# Nanobody mutations at the interface with an ArsR family regulator

The target is an ArsR family transcriptional regulator from the Erythrobacter/Porphyrobacter group.

Target sequence: MSLAAAAAAQLLTIQRLEVLQLLADQPSGSANDAALCEALNAMSHVVSRDRMRELLFWLQAQGALHVLDLRMSSGMIVATLTERGHDIARGRSRIAGVAAIDGREA

Starting nanobody, numbered sequentially: QVQLVESGGGLVQAGASLRLSCAASGSINSININVMGWYRQAPGKQRELVAAIDIGDGYTNYADSVKGRFTISRDRAKNMVYLQMNSLKPEDTAVYYCNFLEIRGLFVTSSWGQGTQVTVSS

Modelled complex:
């Protein structure tokens, strides 16, 4: 694996964590894909809407969130965090492919 | 805010049918995208989507595990949704929660019912 490929793989794990954290910060635990894209872009992580959808479906497959697919009606998908996703976002649990939180309190 | 009241749960044998109802009341704005649906949570498991319906256009979304057995429908005039559950299996045993999603541009808000128990014995 090249250094570029390794860095891209690490960035992907960080983006997955950031999506979970953004959802955990919402009172409803929910956000649509466009809102998540805007939030990641503001954090200097340029992510296309198609890429965001791939991230969300991957996280659903891990049980970290569930997706409501409205692409054929309102043109969006809505992600809602699960209890497992909340635990990952706050560093209480880990899964392969999502970056770890080094969140020890002082 | 939106309040949700579920009904129709109960104890049934495998293969039986049940119909769940959910009434929505409160501040409902039809200009926004409003999606109602059913989630369920079995003991020791996470809450999962069962079915959802866009109140405005009737578009539906189903979990793979219930496709062909469950049907969600809506009554727009009464702000009601129904879940017809046919061919029930013990694996369908869960507390079923009604959910109301309001989507306003980039913002999503969510309201939950208190849940209704469905128990399917073998």
């Amino acid at each position: 694996m090249s250094l570029a490929a390794a860095a891209a793989a690490q960035l992907l794990t960080i983006q997955r964590l950031e999506v979970l954290q953004l959802l955990a910060d919402q009172p409803s635990g929910s956000a649509n894909d466009a809102a998540l894209c805007e939030a990641l872009n503001a954090m200097s992580h340029v992510v296309s809407r198609d890429r965001m959808r791939e991230l969300l479906f991957w996280l659903q497959a891990q049980g970290a969130l569930h997706v409501l697919d409205l692409r054929m009606s309102s043109g969006m998908i809505v992600a809602t965090l699960t209890e497992r996703g909340h635990d990952i976002a706050r560093g209480r649990s880990r899964i392969a492919g999502v970056a770890a939180i080094d969140g020890r309190e002082a | 805010q939106v309040q949700l009241v579920e009904s129709g749960g109960g104890l049934v044998q495998a293969g039986a049918s049940l119909r769940l109802s959910c009434a929505a009341s409160g501040s409902i704005n039809s200009i926004n995208i409003n999606v109602m649906g059913w989630y369920r949570q079995a003991p020791g498991k996470q809450r999962e989507l069962v079915a959802a319906i866009d109140i405005g256009d009737g578009y539906t979304n189903y979990a793979d595990s219930v496709k062909g057995r469950f049907t969600i429908s809506r009554d727009r005039a009464k702000n009601m949704v129904y879940l017809q559950m046919n061919s029930l299996k013990p694996e369908d045993t869960a507390v079923y929660y009604c959910n109301f999603l309001e989507i306003r541009g980039l913002f999503v808000t969510s309201s939950w019912g208190q849940g209704t128990q469905v128990t399917v014995s073998s």

All structures are computer models, and the effects on binding are predicted from them rather than measured.

## The target's strands and serine pair

Trial 1 puts arginine in place of binder Asn61 (CDR2), which contacts target Leu68 and the Asp69 backbone, and leucine in place of Val108 (CDR3), which lies against target Ser30, Ala31 and Val78. Predicted binding suffers. Arg61 forms a salt bridge with target Asp69, but position 108 loses its backbone hydrogen bond to target Ser28, perhaps a greater cost.

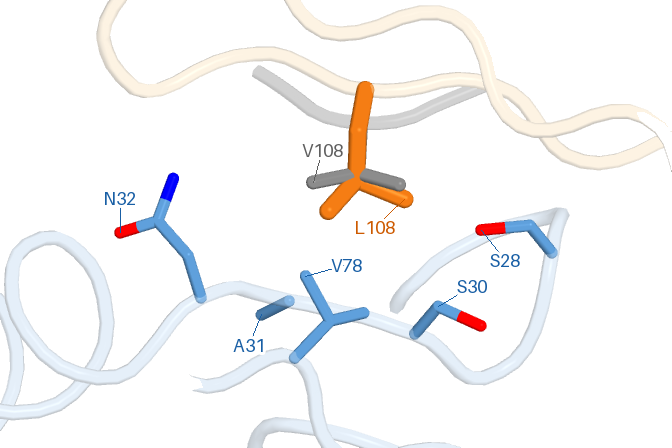
Leucine in place of Val108 near target Ser28, Ser30 and Val78, with the old side chain gray, the new orange and target residues blue. In every panel, a dashed line is a polar contact in that particular model; the discussion ignores those that don't recur across predictions.

Trial 2 tests methionine in place of Ala52 and glutamate in place of Asp54, which graze target Leu68 and Ser73 respectively, with lysine in place of Gly105, whose backbone bonds to target Asn32. Versus the starting design, this variant is probably a far weaker binder. Met52 meets target Leu68 and Glu54 bonds to target Ser73 and Ser74, but framework Gln46 loses target Gly63 and Thr82, suggesting a shifted fit.

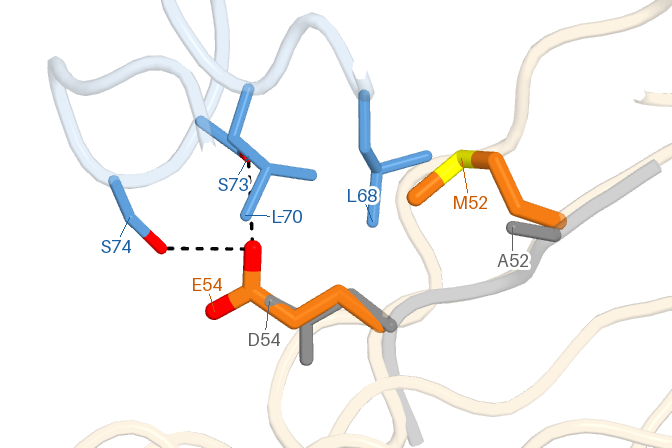
Glutamate at 54 and methionine at 52, near target Leu68, Ser73 and Ser74.

Trial 3 has phenylalanine in place of Asp54 and asparagine in place of Asp57, both skimming target Ser73, and valine in place of Tyr59, which covers target Leu70, Met72 and Ser73. The change seems to hurt predicted binding badly. No reliable pose emerges, possibly because valine cannot replace the broad ring.

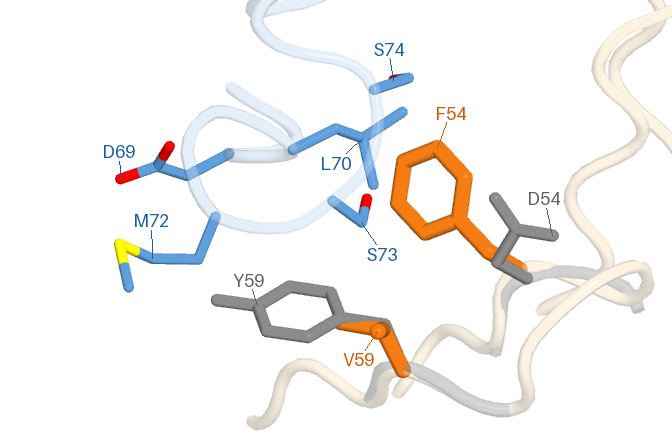
Valine at 59 and phenylalanine at 54, overlaid on the earlier pose near target Leu70, Met72 and Ser73.

## CDR3 and neighbouring contacts

In trial 4, phenylalanine stands in place of Ile103, which rests on target Met76, and isoleucine in place of Val108, beside target Val78. The pair is expected to weaken binding. Phe103 also reaches target Val78 and Ile108 keeps valine's contacts, but binder Gly105 loses its bond to target Asn32. The ring may displace the loop.

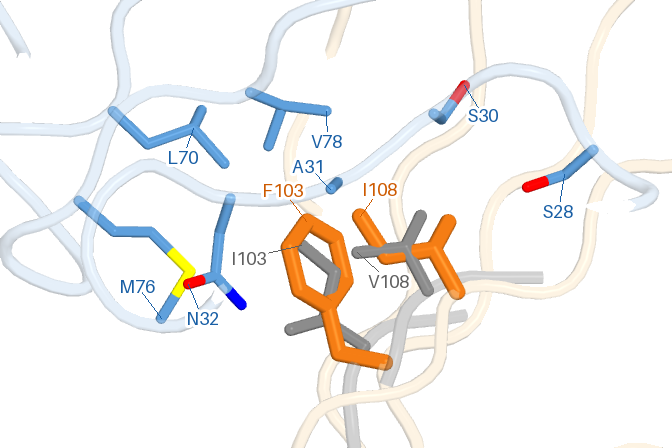
Isoleucine at 108 and phenylalanine at 103, near target Asn32, Met76 and Val78.

Trial 5 uses valine in place of Ile33 (CDR1), glutamate in place of Asp54 and glutamine in place of Thr109. The originals only brush target Ser74 and Met76, Ser73, and Ser28, respectively. Predicted binding is essentially unaffected. Val33 settles against target Ser74 and Glu54 bonds to target Ser73 and Ser74, without evident benefit.

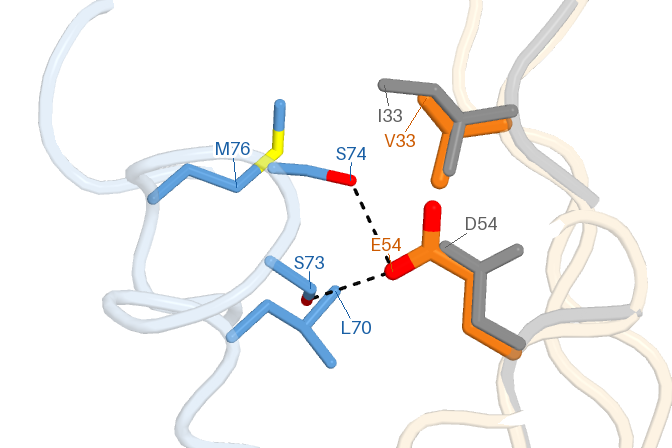
Glutamate at 54 and valine at 33, near target Ser73, Ser74 and Met76.

Trial 6 combines valine in place of Leu106, which sits on target Ala34 and Ala35, isoleucine in place of Val108, and valine in place of Ser110, both near target Ser28. The variant probably binds about as well as the starting design. Val110 gains packing against target Ser28, perhaps offsetting Val106's loss of target Ala34 and weaker contact at binder Gln46.

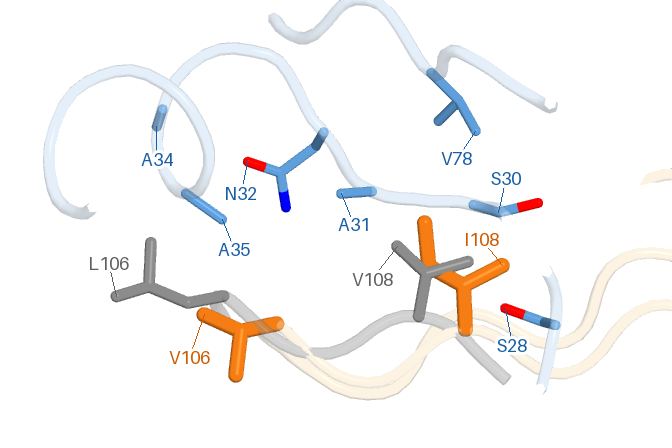
Isoleucine at 108 and valine at 106, near target Ser30, Ala34 and Ala35.

Trial 7 introduces arginine in place of both Ile103 and Gly105, which contact target Met76 and Asn32, and glycine in place of Ser110, near target Ser28. The change appears to hurt greatly in the model, which finds no convincing pose. A charged side chain plausibly suits the nonpolar target Met76 poorly.

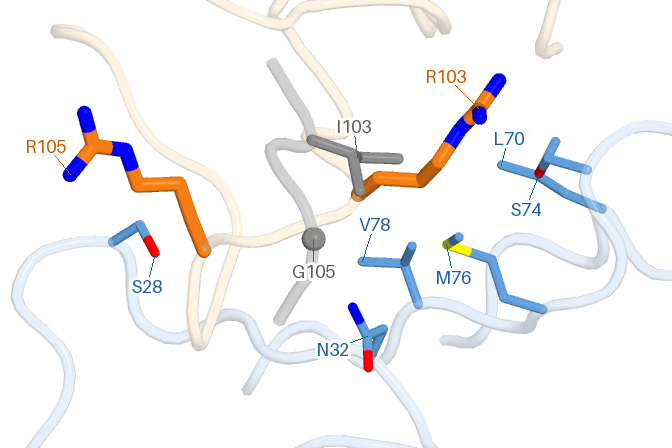
Arginines at 103 and 105, overlaid on the earlier pose near target Asn32 and Met76.

## Around target Leu68 and Ser73

Trial 8 places asparagine in place of Asp54, at the edge of target Ser73, valine in place of Asn61, on target Leu68, and leucine in place of Ser110, near target Ser28. The combination is expected to improve binding and is carried forward as the best design so far. Asn54 bonds to target Ser73 and Ser74, binder Asp57 also engages that Ser73, and binder Leu101 and Ile103 reach target Val78. Val61 gives up the bond to target Asp69 but offers target Leu68 a nonpolar partner, while Leu110 makes only light contact. No mutation can be credited alone.

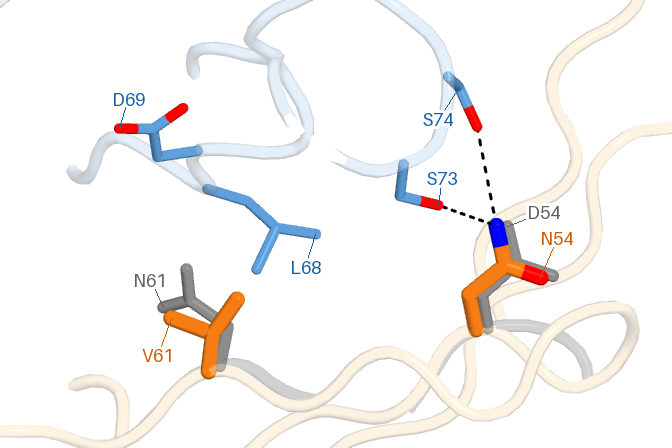
Valine at 61 and asparagine at 54, near target Leu68, Ser73 and Ser74.

Trial 9 adds histidine in place of Asp57, asparagine in place of Val61 and isoleucine in place of Val108, whose partners include target Ser73, Leu68 and Ser30 respectively. Predicted binding suffers severely, and the pose is uncertain. Asn61 and Ile108 were tolerated together in trial 6, which casts suspicion on His57.

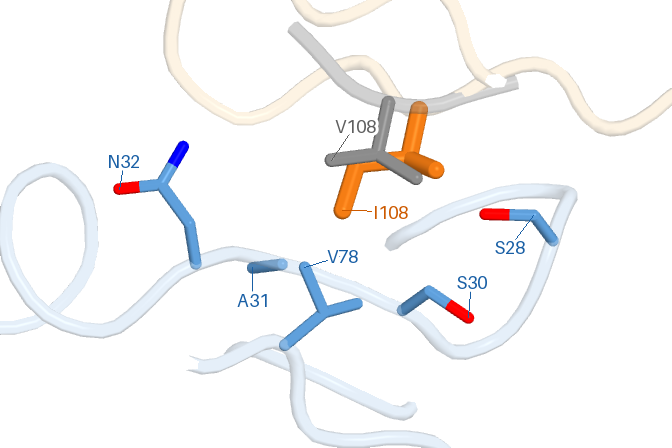
Isoleucine at 108, near target Ser28, Ser30 and Val78.

Trial 10 tries valine in place of Ile33, near target Ser74, with serine in place of Val35 and isoleucine in place of Val61, both on target Leu68. Versus the best design so far, this is probably a much weaker binder. It has no dependable pose; serine may strip nonpolar cover from target Leu68.

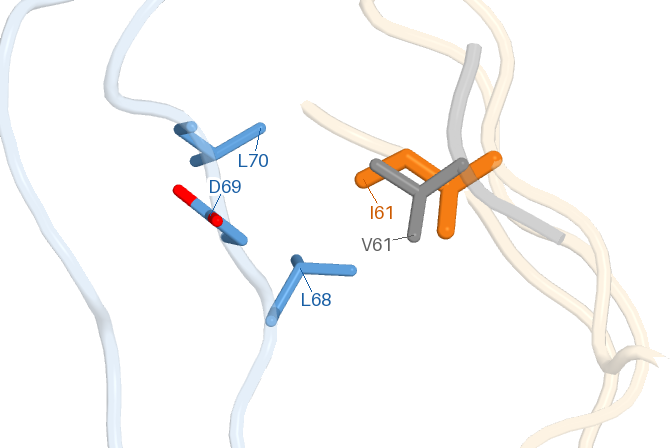
Isoleucine at 61, near target Leu68, Asp69 and Leu70.

Trial 11 pairs isoleucine in place of Val35, on target Leu68, with phenylalanine in place of Leu110, which grazes target Ser28, Ser30 and Thr80. The change seems to hurt predicted binding sharply. Ile35 moves from target Leu68 to Leu70, and Phe110 leans on target Ser30. These shifts hardly explain so large a drop.

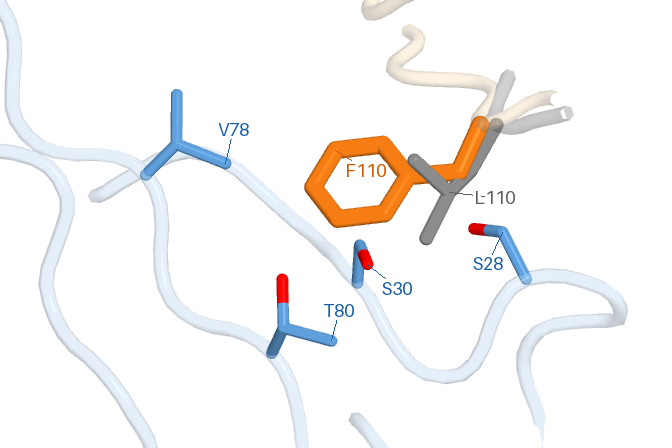
Phenylalanine at 110, near target Ser28, Ser30 and Thr80.

Trial 12 sets serine in place of Val61 and isoleucine in place of Leu101, which pack against target Leu68 and Val78 respectively. This is expected to weaken binding. Both new residues merely brush target Leu68, so lost hydrophobic packing is the likely cause.

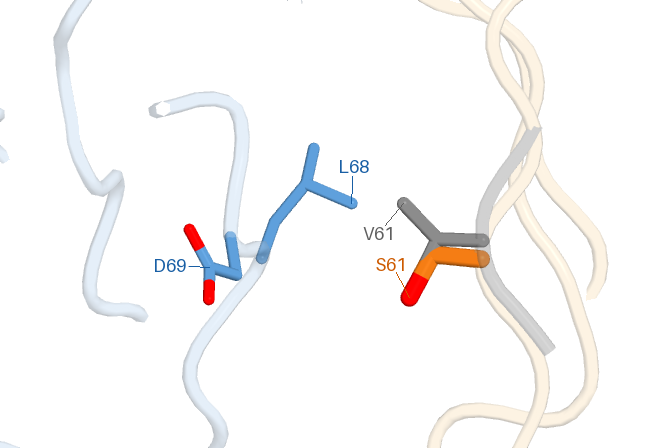
Serine at 61, near target Leu68 and Asp69.

## The target's helices and strand face

Trial 13 has valine in place of Ile33, near target Ser74, phenylalanine in place of Asn54, bonded to target Ser73 and Ser74, and serine in place of Leu106, on target Ala34 and Ala35. Modelled binding suffers heavily. No pose is trustworthy, perhaps because phenylalanine cannot supply those hydrogen bonds and serine offers the alanines little.

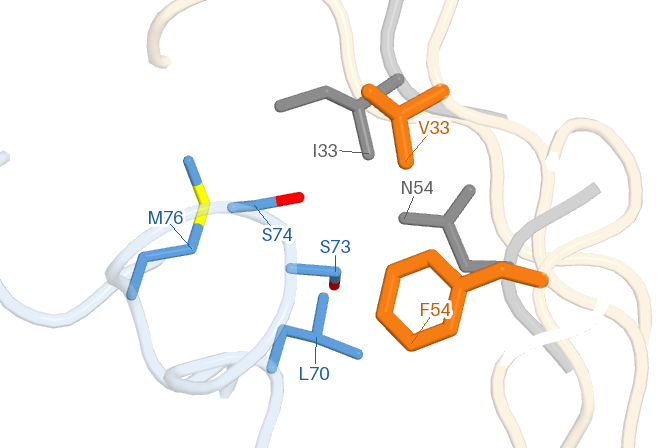
Phenylalanine at 54 and valine at 33, near target Ser73 and Ser74.

Trial 14 tests tryptophan in place of Tyr59, arginine in place of Ile103 and glycine in place of Leu106, whose partners include target Met72, Met76 and Ala35 respectively. The variant is probably far weaker than the best design so far. Its placement is unresolved, as with the earlier Arg103 variant, though any of these mutations could disrupt packing.

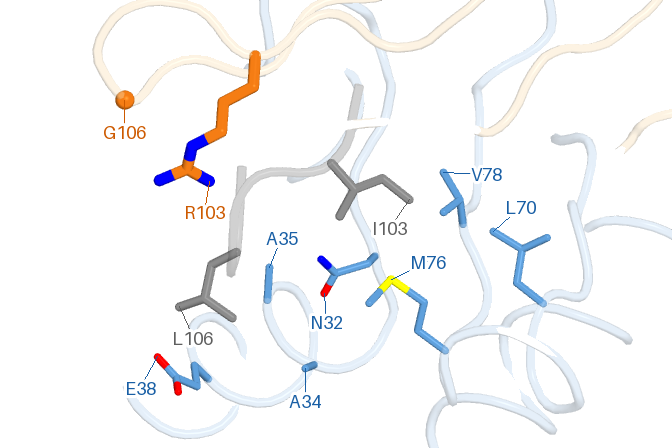
Arginine at 103 and glycine at 106, overlaid on the earlier pose near target Ala35 and Met76.

Trial 15 uses tryptophan in place of Val35 and glutamine in place of Val61, both on target Leu68. The change seems very harmful to predicted binding. No credible pose results; the larger side chains may not fit there.

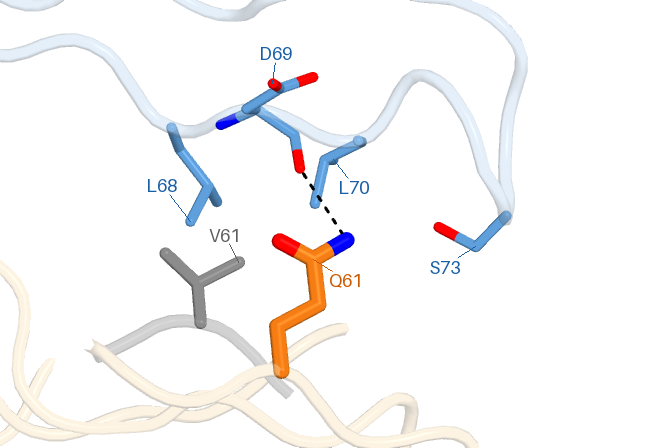
Glutamine at 61, near target Leu68, Asp69 and Leu70.

Trial 16 puts tyrosine in place of Leu101, on target Val78, and isoleucine in place of Val108, on target Ser30 and Ala31. The pair is expected to improve binding and becomes the best design so far. Tyr101 spans target Leu68 and Val78 and hydrogen-bonds to Thr80, a good match for a nonpolar patch with a polar edge. Ile108 also reaches target Val78. Earlier Ile108 variants brought no gain, which points to tyrosine without isolating it.

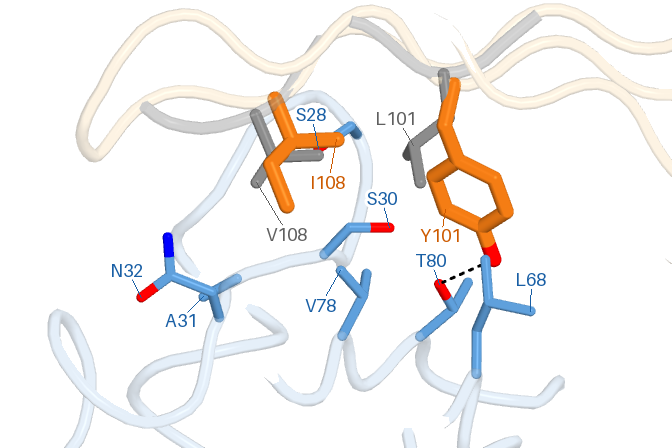
Isoleucine at 108 and tyrosine at 101, near target Leu68, Val78 and Thr80.

Trial 17 introduces proline in place of Ile33, near target Ser74 and Met76, and histidine in place of Tyr101, which contacts target Leu68, Val78 and Thr80. Predicted binding suffers greatly. His101 retains only target Leu68, probably being too short to reach further, and proline may also strain CDR1.

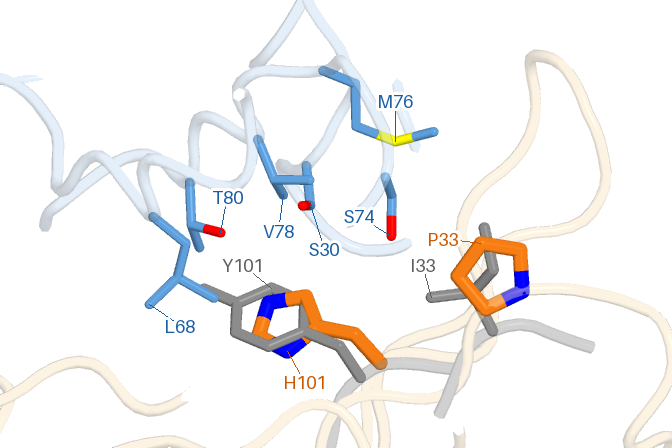
Histidine at 101 and proline at 33, near target Leu68, Ser74 and Thr80.

## The interface as a whole

The best design overall comes from trial 16 and carries Asn54, Val61, Tyr101, Ile108 and Leu110. It has a confidently modelled interface and is predicted to bind far better than the starting nanobody.

Final sequence: QVQLVESGGGLVQAGASLRLSCAASGSINSININVMGWYRQAPGKQRELVAAINIGDGYTVYADSVKGRFTISRDRAKNMVYLQMNSLKPEDTAVYYCNFYEIRGLFITLSWGQGTQVTVSS

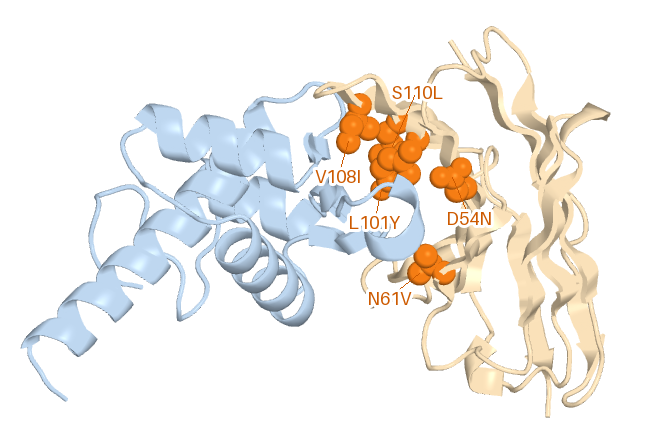
The final complex, with the target pale blue, the binder pale orange and the mutated side chains as orange spheres.

The predictions favor nonpolar cover for the target's strands, with hydrogen bonds at the edges. On the binder, that means a compact Val35 against target Leu68, and Tyr101 across target Leu68, Val78 and Thr80. Valine fares best at 61, although it is not a main contact in the final model. In CDR3, aliphatic residues at 103, 106 and 108 suit target Met76, Ala35 and Val78 respectively, while the backbones of Gly105 and Ile108 bond to target Asn32 and Ser28. In CDR2, the small polar Asn54 and Asp57 suit the target's Ser73 and Ser74 region, and the Tyr59 ring covers target Met72 and Ser73. Framework Tyr39, Gln46 and Arg47 add contacts at target Gly63 and His66.

The predictions disfavor variants that replace Val35, Tyr59 or Gly105, put phenylalanine at 54 or 110, put arginine at 103, or shrink 106 to serine or glycine. Each of these mutations came with others, so the cautions apply most firmly to the combinations tried.